Q: The target is a DUF600 domain-containing protein from an unclassified Pseudoxanthomonas.

Target sequence: MYVRVIMKKIHAFEGVYRLLVQEACSRVPGDAGKIWARSEIFDGVSTTGLYYLSRRNEHRAVYDGIDKLDARFNALHGEFIASGAPPFTAAILSIERTRRFFRDNVSFSVSYSYEDVSDMAFERRTELWLKDIFGRDPDLQFD

Starting minibinder: QAKEEFDELLDELFRALREMRKSGELDPEKLEAKIEDLIERMAEDPEIGGPSSEIALAQAINAVRRYKKEQAAQ

In silico complex, binder last:
Amino acid sequence: MYVRVIMKKIHAFEGVYRLLVQEACSRVPGDAGKIWARSEIFDGVSTTGLYYLSRRNEHRAVYDGIDKLDARFNALHGEFIASGAPPFTAAILSIERTRRFFRDNVSFSVSYSYEDVSDMAFERRTELWLKDIFGRDPDLQFD
Amino acid sequence: QAKEEFDELLDELFRALREMRKSGELDPEKLEAKIEDLIERMAEDPEIGGPSSEIALAQAINAVRRYKKEQAAQ
Repeated sequence: MYVRVIMKKIHAFEGVYRLLVQEACSRVPGDAGKIWARSEIFDGVSTTGLYYLSRRNEHRAVYDGIDKLDARFNALHGEFIASGAPPFTAAILSIERTRRFFRDNVSFSVSYSYEDVSDMAFERRTELWLKDIFGRDPDLQFD
Repeated sequence: QAKEEFDELLDELFRALREMRKSGELDPEKLEAKIEDLIERMAEDPEIGGPSSEIALAQAINAVRRYKKEQAAQ
């Protein structure tokens, strides 16, 4: 019984992860090799950001046209609630993509935070995270 | 200070977004007006804002737009 229940949960999340990765990759240039998506979901509000390192090593943020990505993070959040798992307050998707002659190699990881996000302003949390992934004071450009 | 006031207004904006979702009592047009005010403040004073504040405002715009779209679909 435990093995079948665990395998079902793994398969359910795998489908959601695949769709998240596909959507994030579709919103950035095909030659971007490092991509991050960060979604905070708290008190019914989601804030989803998409970021990538361009081929020219420019730090880019994508905030237009990401409603589908946002919806996929909300779907993942809903799966946690539906399964009885504690819902995350933030999820970070990290993607490495290597362009090859015949195909792209894509690897990814997802990390979750369960902290109460109400004790720090959103832009402050965003600033700290951006410094963590891009280094201090990145010259961030917006698509 | 103008920067401290901007930071407080931005934080209030996000609290209002959550209240709009929870209660439905806040008019999304009022939140749009708050966003426009913050954008104007950033445009008038280069010491205010920065990349994280631009992201926050873009996310607030998206949150209001999504809420309005959901309401229209009901």

A: All structures and outcomes here come from comparing computed predictions, not from measurement.

Q: What does Ala56Ser do to the binder?

A: It ranks far higher than the start and becomes the parent. In the binder's third helix, Ala56 rests against target Phe122. Serine keeps that contact, reaches target Glu123 and hydrogen-bonds to target Thr126, so a small polar side chain seems to suit this spot. Although a few contacts elsewhere disappear, binder Lys3 gains a salt bridge to Glu123 and binder Asp11 a hydrogen bond to the Phe122 backbone, which may also help.

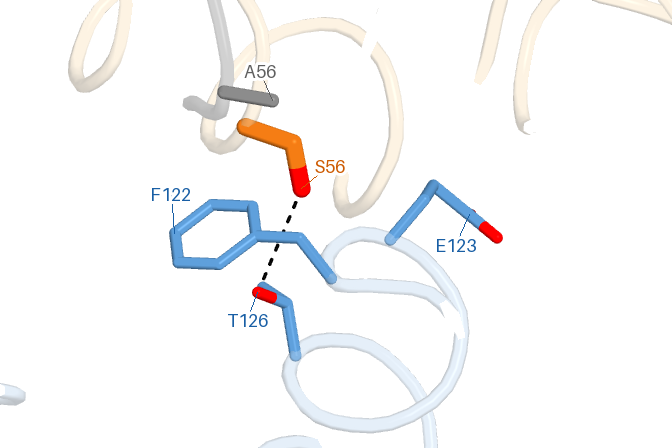
Ala56Ser, with the old side chain gray, the new one orange, and target Phe122, Glu123 and Thr126 blue. Throughout, dashed lines are the polar contacts of just the one model drawn; the discussion ignores those that don't recur across predictions.

Q: And Ile55Pro, next door?

A: That variant scores far below the parent. Ile55 lies against a largely hydrophobic patch that includes target Tyr51, Tyr63, Leu130, Leu140 and Phe142. With proline, the binder cannot be placed reliably. Proline lacks the backbone hydrogen that a helix needs, so it probably distorts this one.

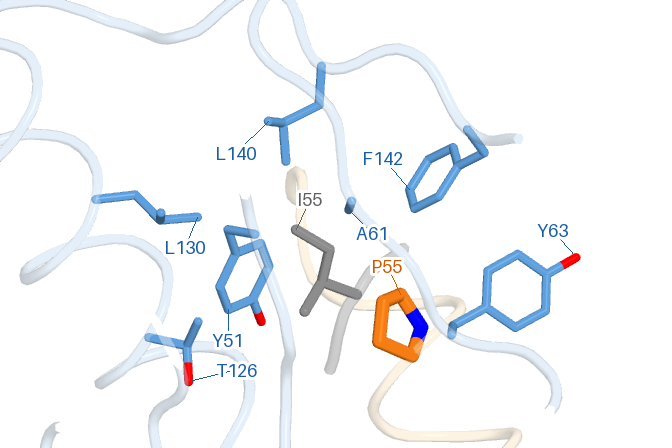
Ile55Pro among target Tyr51, Tyr63, Leu130, Leu140 and Phe142.

Q: What about Ile55Ala?

A: It is expected to be a stronger binder, and the new parent carries Ala56Ser + Ile55Ala. Alanine touches only target Tyr63 and Phe142, while binder Gln59 trades a hydrogen bond to target Tyr51 for contact with Tyr63. Reduced packing does not obviously explain a gain, but alanine favors helices and may let this one settle more comfortably.

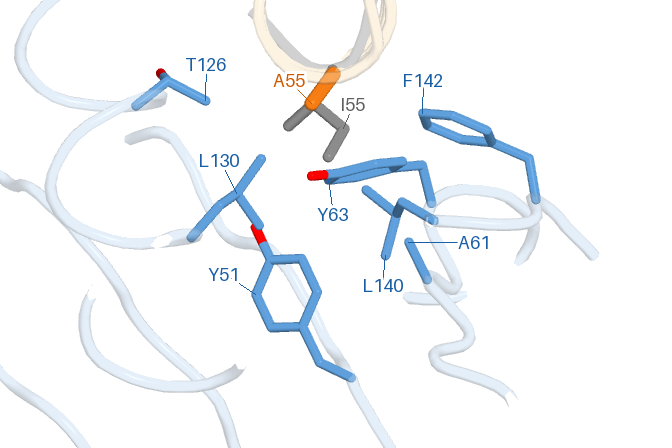
Ile55Ala with target Tyr51, Tyr63, Leu130, Leu140 and Phe142.

Q: How does Ser53Val fare?

A: It ranks far worse. Ser53, in the third helix, only grazes target Glu123, yet the valine variant has no dependable predicted placement. A branched, nonpolar group may fit poorly beside that acid, though so faint a contact explains little.

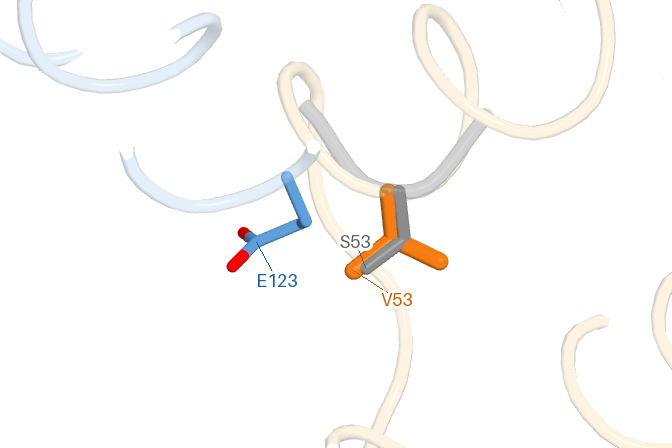
Ser53Val beside target Glu123.

Q: What happens with Lys3Arg, in the first helix?

A: The ranking hardly moves. Both side chains form a salt bridge with target Glu123, suggesting that either positive group serves. The parent keeps lysine.

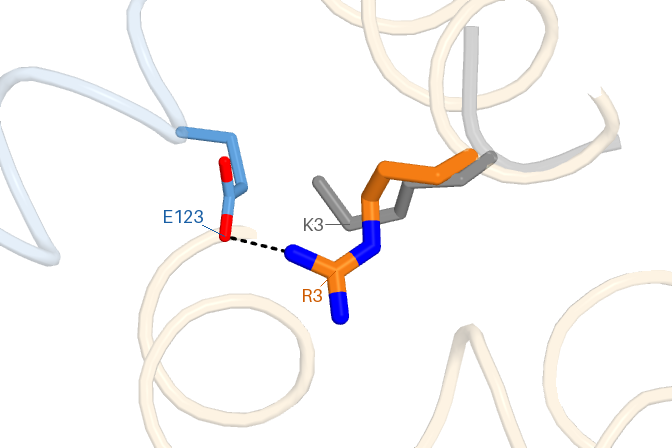
Lys3Arg with target Glu123.

Q: And the opposite exchange, Arg21Lys?

A: It scores about level with the parent and is not kept. From the first helix, either residue touches target Gly44 and hydrogen-bonds to its backbone, a job that apparently does not require arginine's broader tip.

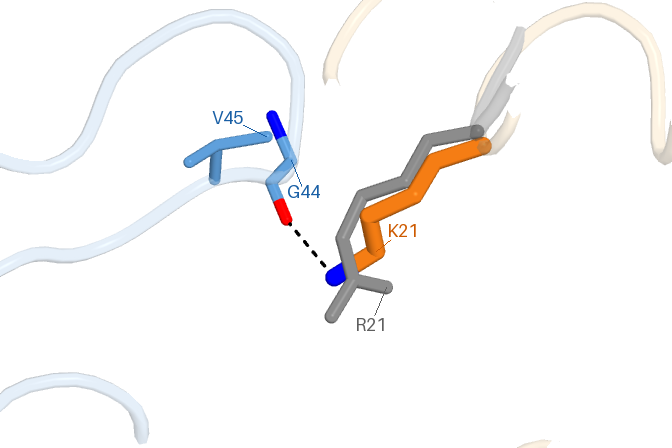
Arg21Lys near target Gly44 and Val45.

Q: What does Arg66Gln do?

A: This variant is expected to be a far weaker binder. Arg66, on the third helix, forms salt bridges with target Asp67 and Asp70 and a hydrogen bond to the backbone of target Ser46. With glutamine, the prediction finds no trustworthy arrangement. A shorter, neutral side chain cannot balance those acids, which suggests that the arginine is an anchor.

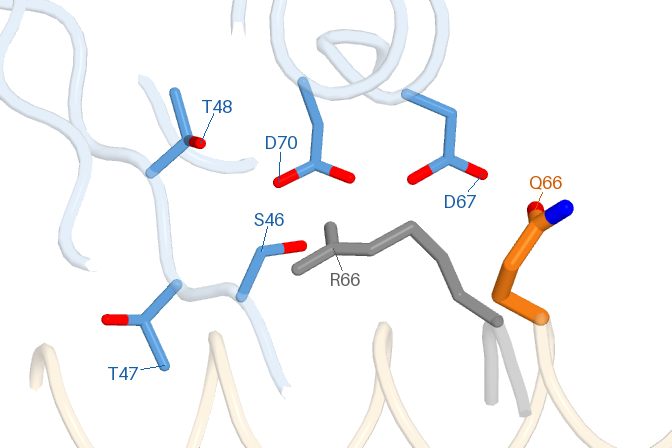
Arg66Gln laid onto the earlier design's pose, with target Ser46, Asp67 and Asp70.

Q: How about Met20Gln?

A: It ranks about the same, and the parent stands. Neither residue at this first-helix position makes a consistent contact with the target, so the added polarity probably goes unfelt at the interface.

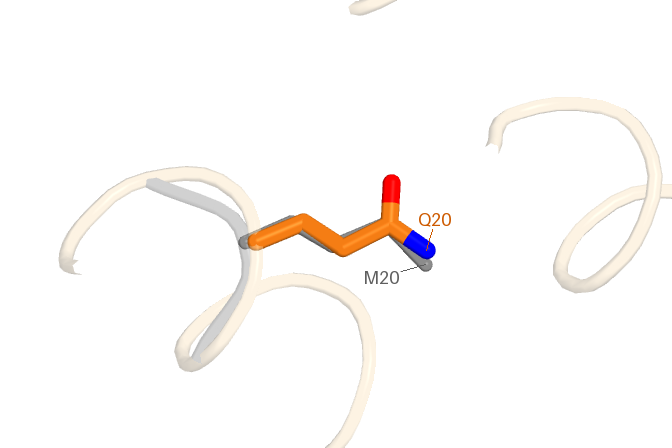
Met20Gln, with no target residue close enough to draw.

Q: What comes of Asp7Ser?

A: It scores neither clearly above nor below the parent, so aspartate stays. Asp7, in the first helix, sits against target Glu123 despite their shared negative charge. Serine removes that pairing and only brushes target Ala121 and Glu123. The repulsion may be mild, or its relief may be offset by lost packing.

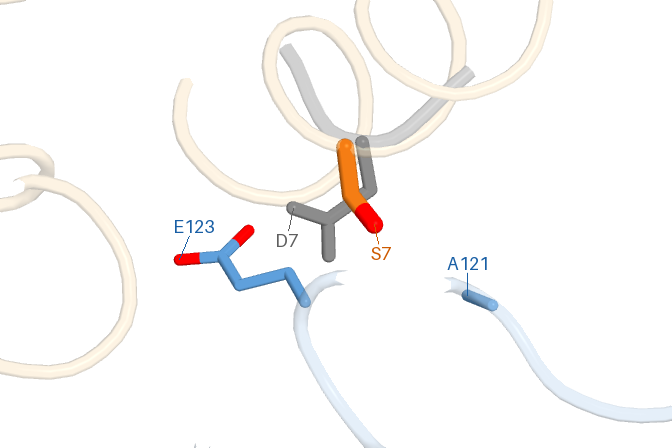
Asp7Ser near target Ala121 and Glu123.

Q: And Gly50Ile?

A: The variant ranks alongside the parent and is set aside. Gly50, in the loop before the third helix, has no lasting target contact, and isoleucine merely skims target Glu123. The extra hydrophobic bulk seems to find little to bury against.

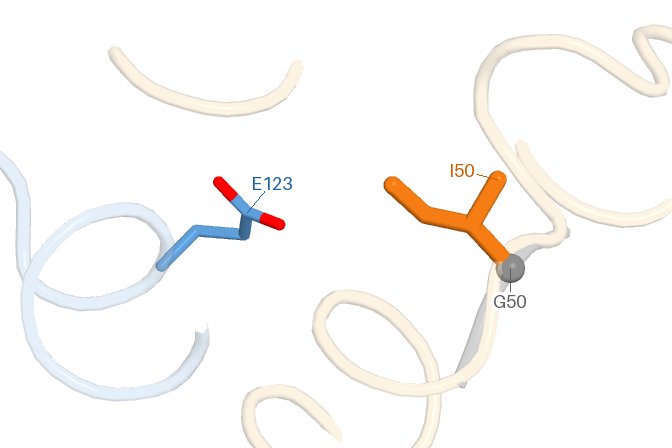
Gly50Ile near target Glu123.

Q: What is the effect of Glu54Arg?

A: It ranks far lower. Both residues lean on target Phe142, but farther along the third helix, binder Ala55 and Gln59 lose touch with target Tyr63, and binder Arg65 loses its salt bridge to target Asp67. The longer, oppositely charged side chain may disturb how the helix sits.

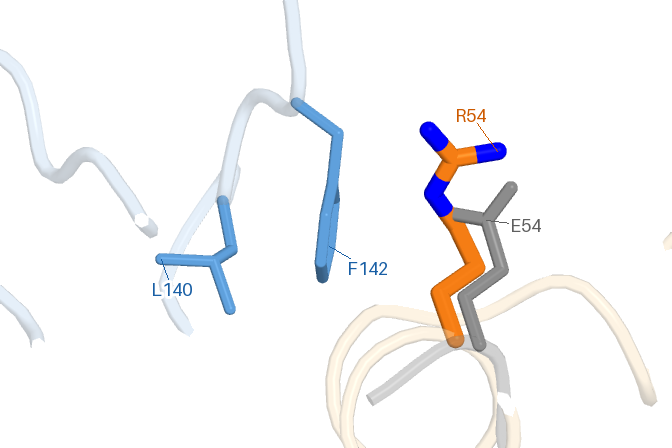
Glu54Arg beside target Leu140 and Phe142.

Q: Where does Phe14Leu land?

A: It ranks roughly even, and phenylalanine is retained. From the first helix, Phe14 spans target Val45, Thr47 and Phe122, whereas leucine reaches only Phe122. Binder Ser56 also loses its hydrogen bond to target Thr126. New contacts, including a backbone hydrogen bond from binder Ser53 to target Glu123, may compensate.

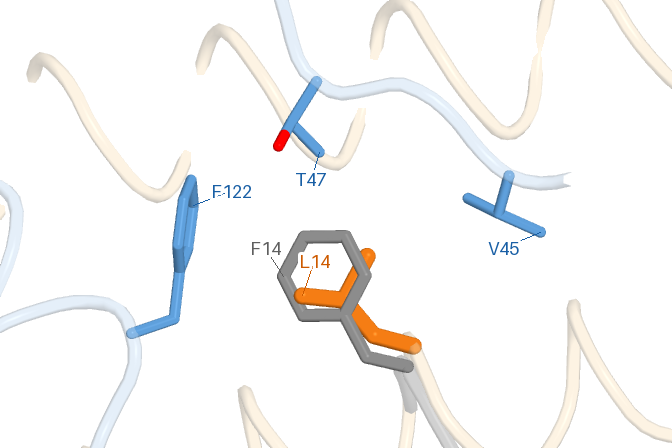
Phe14Leu with target Val45, Thr47 and Phe122.

Q: What about Asp7Tyr?

A: It is expected to be a weaker binder. Tyrosine lies against target Glu123 as aspartate does, but binder Lys3 loses its salt bridge to that glutamate. The bulky ring plausibly gets in the way of the charge pair.

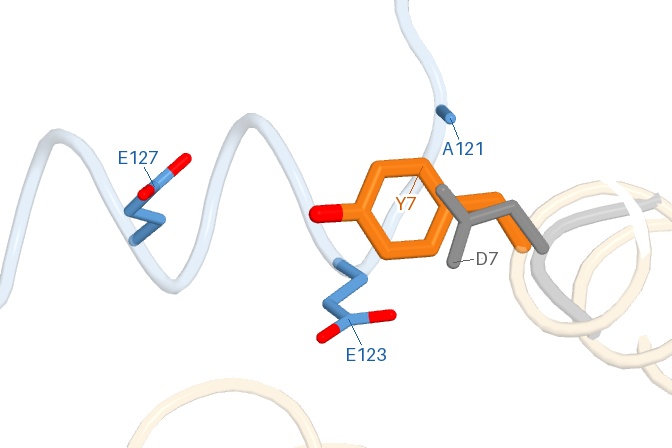
Asp7Tyr near target Ala121, Glu123 and Glu127.

Q: How does Lys22Glu compare?

A: It scores far below the parent. Lys22, in the first helix, forms a salt bridge with target Asp43, while glutamate holds no stable contact. The binder shifts, and its Arg18 comes away from target Phe42 and Asp43. Turning attraction into repulsion probably dislodges this end of the helix.

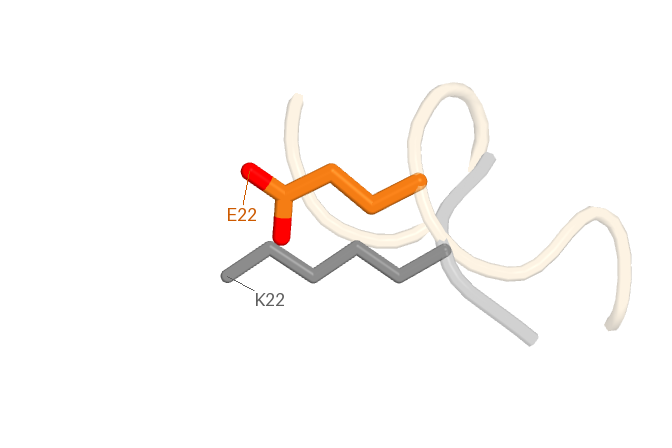
Lys22Glu, with the old binder laid onto the new pose and no target residue near enough to draw.

Q: And Ser56Thr?

A: This one ranks far worse. Threonine still touches target Phe122, Glu123 and Thr126, but the hydrogen bond to Thr126 is gone, as is binder Ser52's contact with that residue. Since Phe14Leu loses the same bond without a clear penalty, crowding by the added methyl group may be the larger problem.

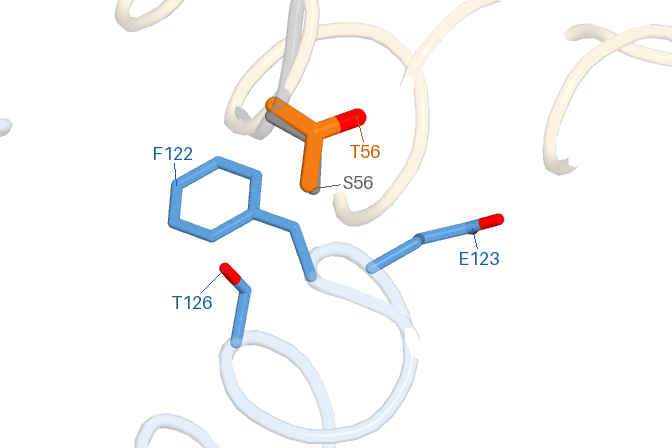
Ser56Thr with target Phe122, Glu123 and Thr126.

Q: What does Asp7Lys do?

A: Its rank is essentially unchanged, and it is not adopted. Lysine replaces the like-charge pairing with a salt bridge to target Glu123 and also touches target Ala121. With acidic, neutral and basic residues faring alike, charge at binder position 7 seems to matter little.

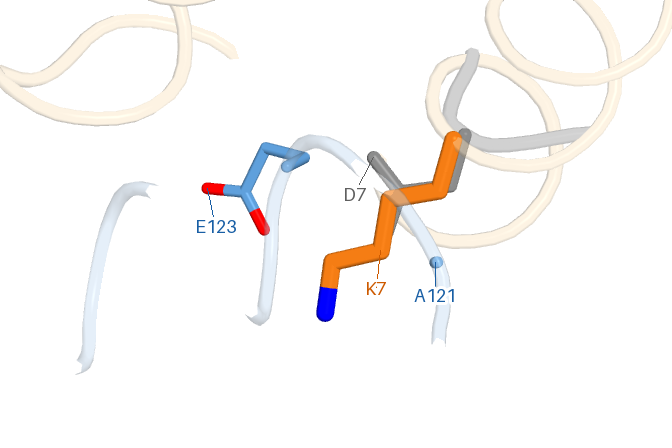
Asp7Lys beside target Ala121 and Glu123.

Q: Which design is best overall?

A: Ala56Ser + Ile55Ala, which ranks far higher than the start and has a confidently predicted interface.

Its sequence: QAKEEFDELLDELFRALREMRKSGELDPEKLEAKIEDLIERMAEDPEIGGPSSEASLAQAINAVRRYKKEQAAQ

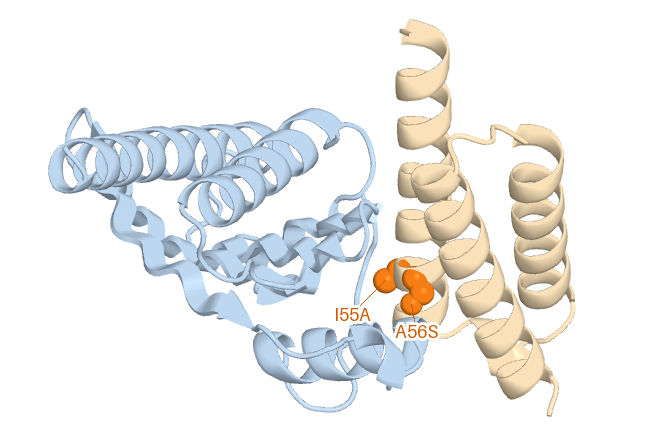
The final complex, with the target pale blue, the binder pale orange, and the side chains changed by Ala56Ser + Ile55Ala as orange spheres.

Q: What does this target want from a binder?

A: The predictions favor small residues at the center of the binder's third helix: alanine at 55, against target Tyr63 and Phe142, and serine at 56, by target Phe122 and Thr126. They also favor positive charges facing the target's acids, with binder Arg66 at target Asp67 and Asp70, and binder Lys22 at target Asp43. Lysine or arginine serves at binder positions 3 and 21, and phenylalanine or leucine at 14, against target Phe122. Binder Ser53 and Glu54 are best kept.

In the binder, the predictions disfavor proline at 55, valine at 53, threonine at 56, tyrosine at 7, reversing the charge at 22 or 54, and replacing Arg66 with neutral glutamine.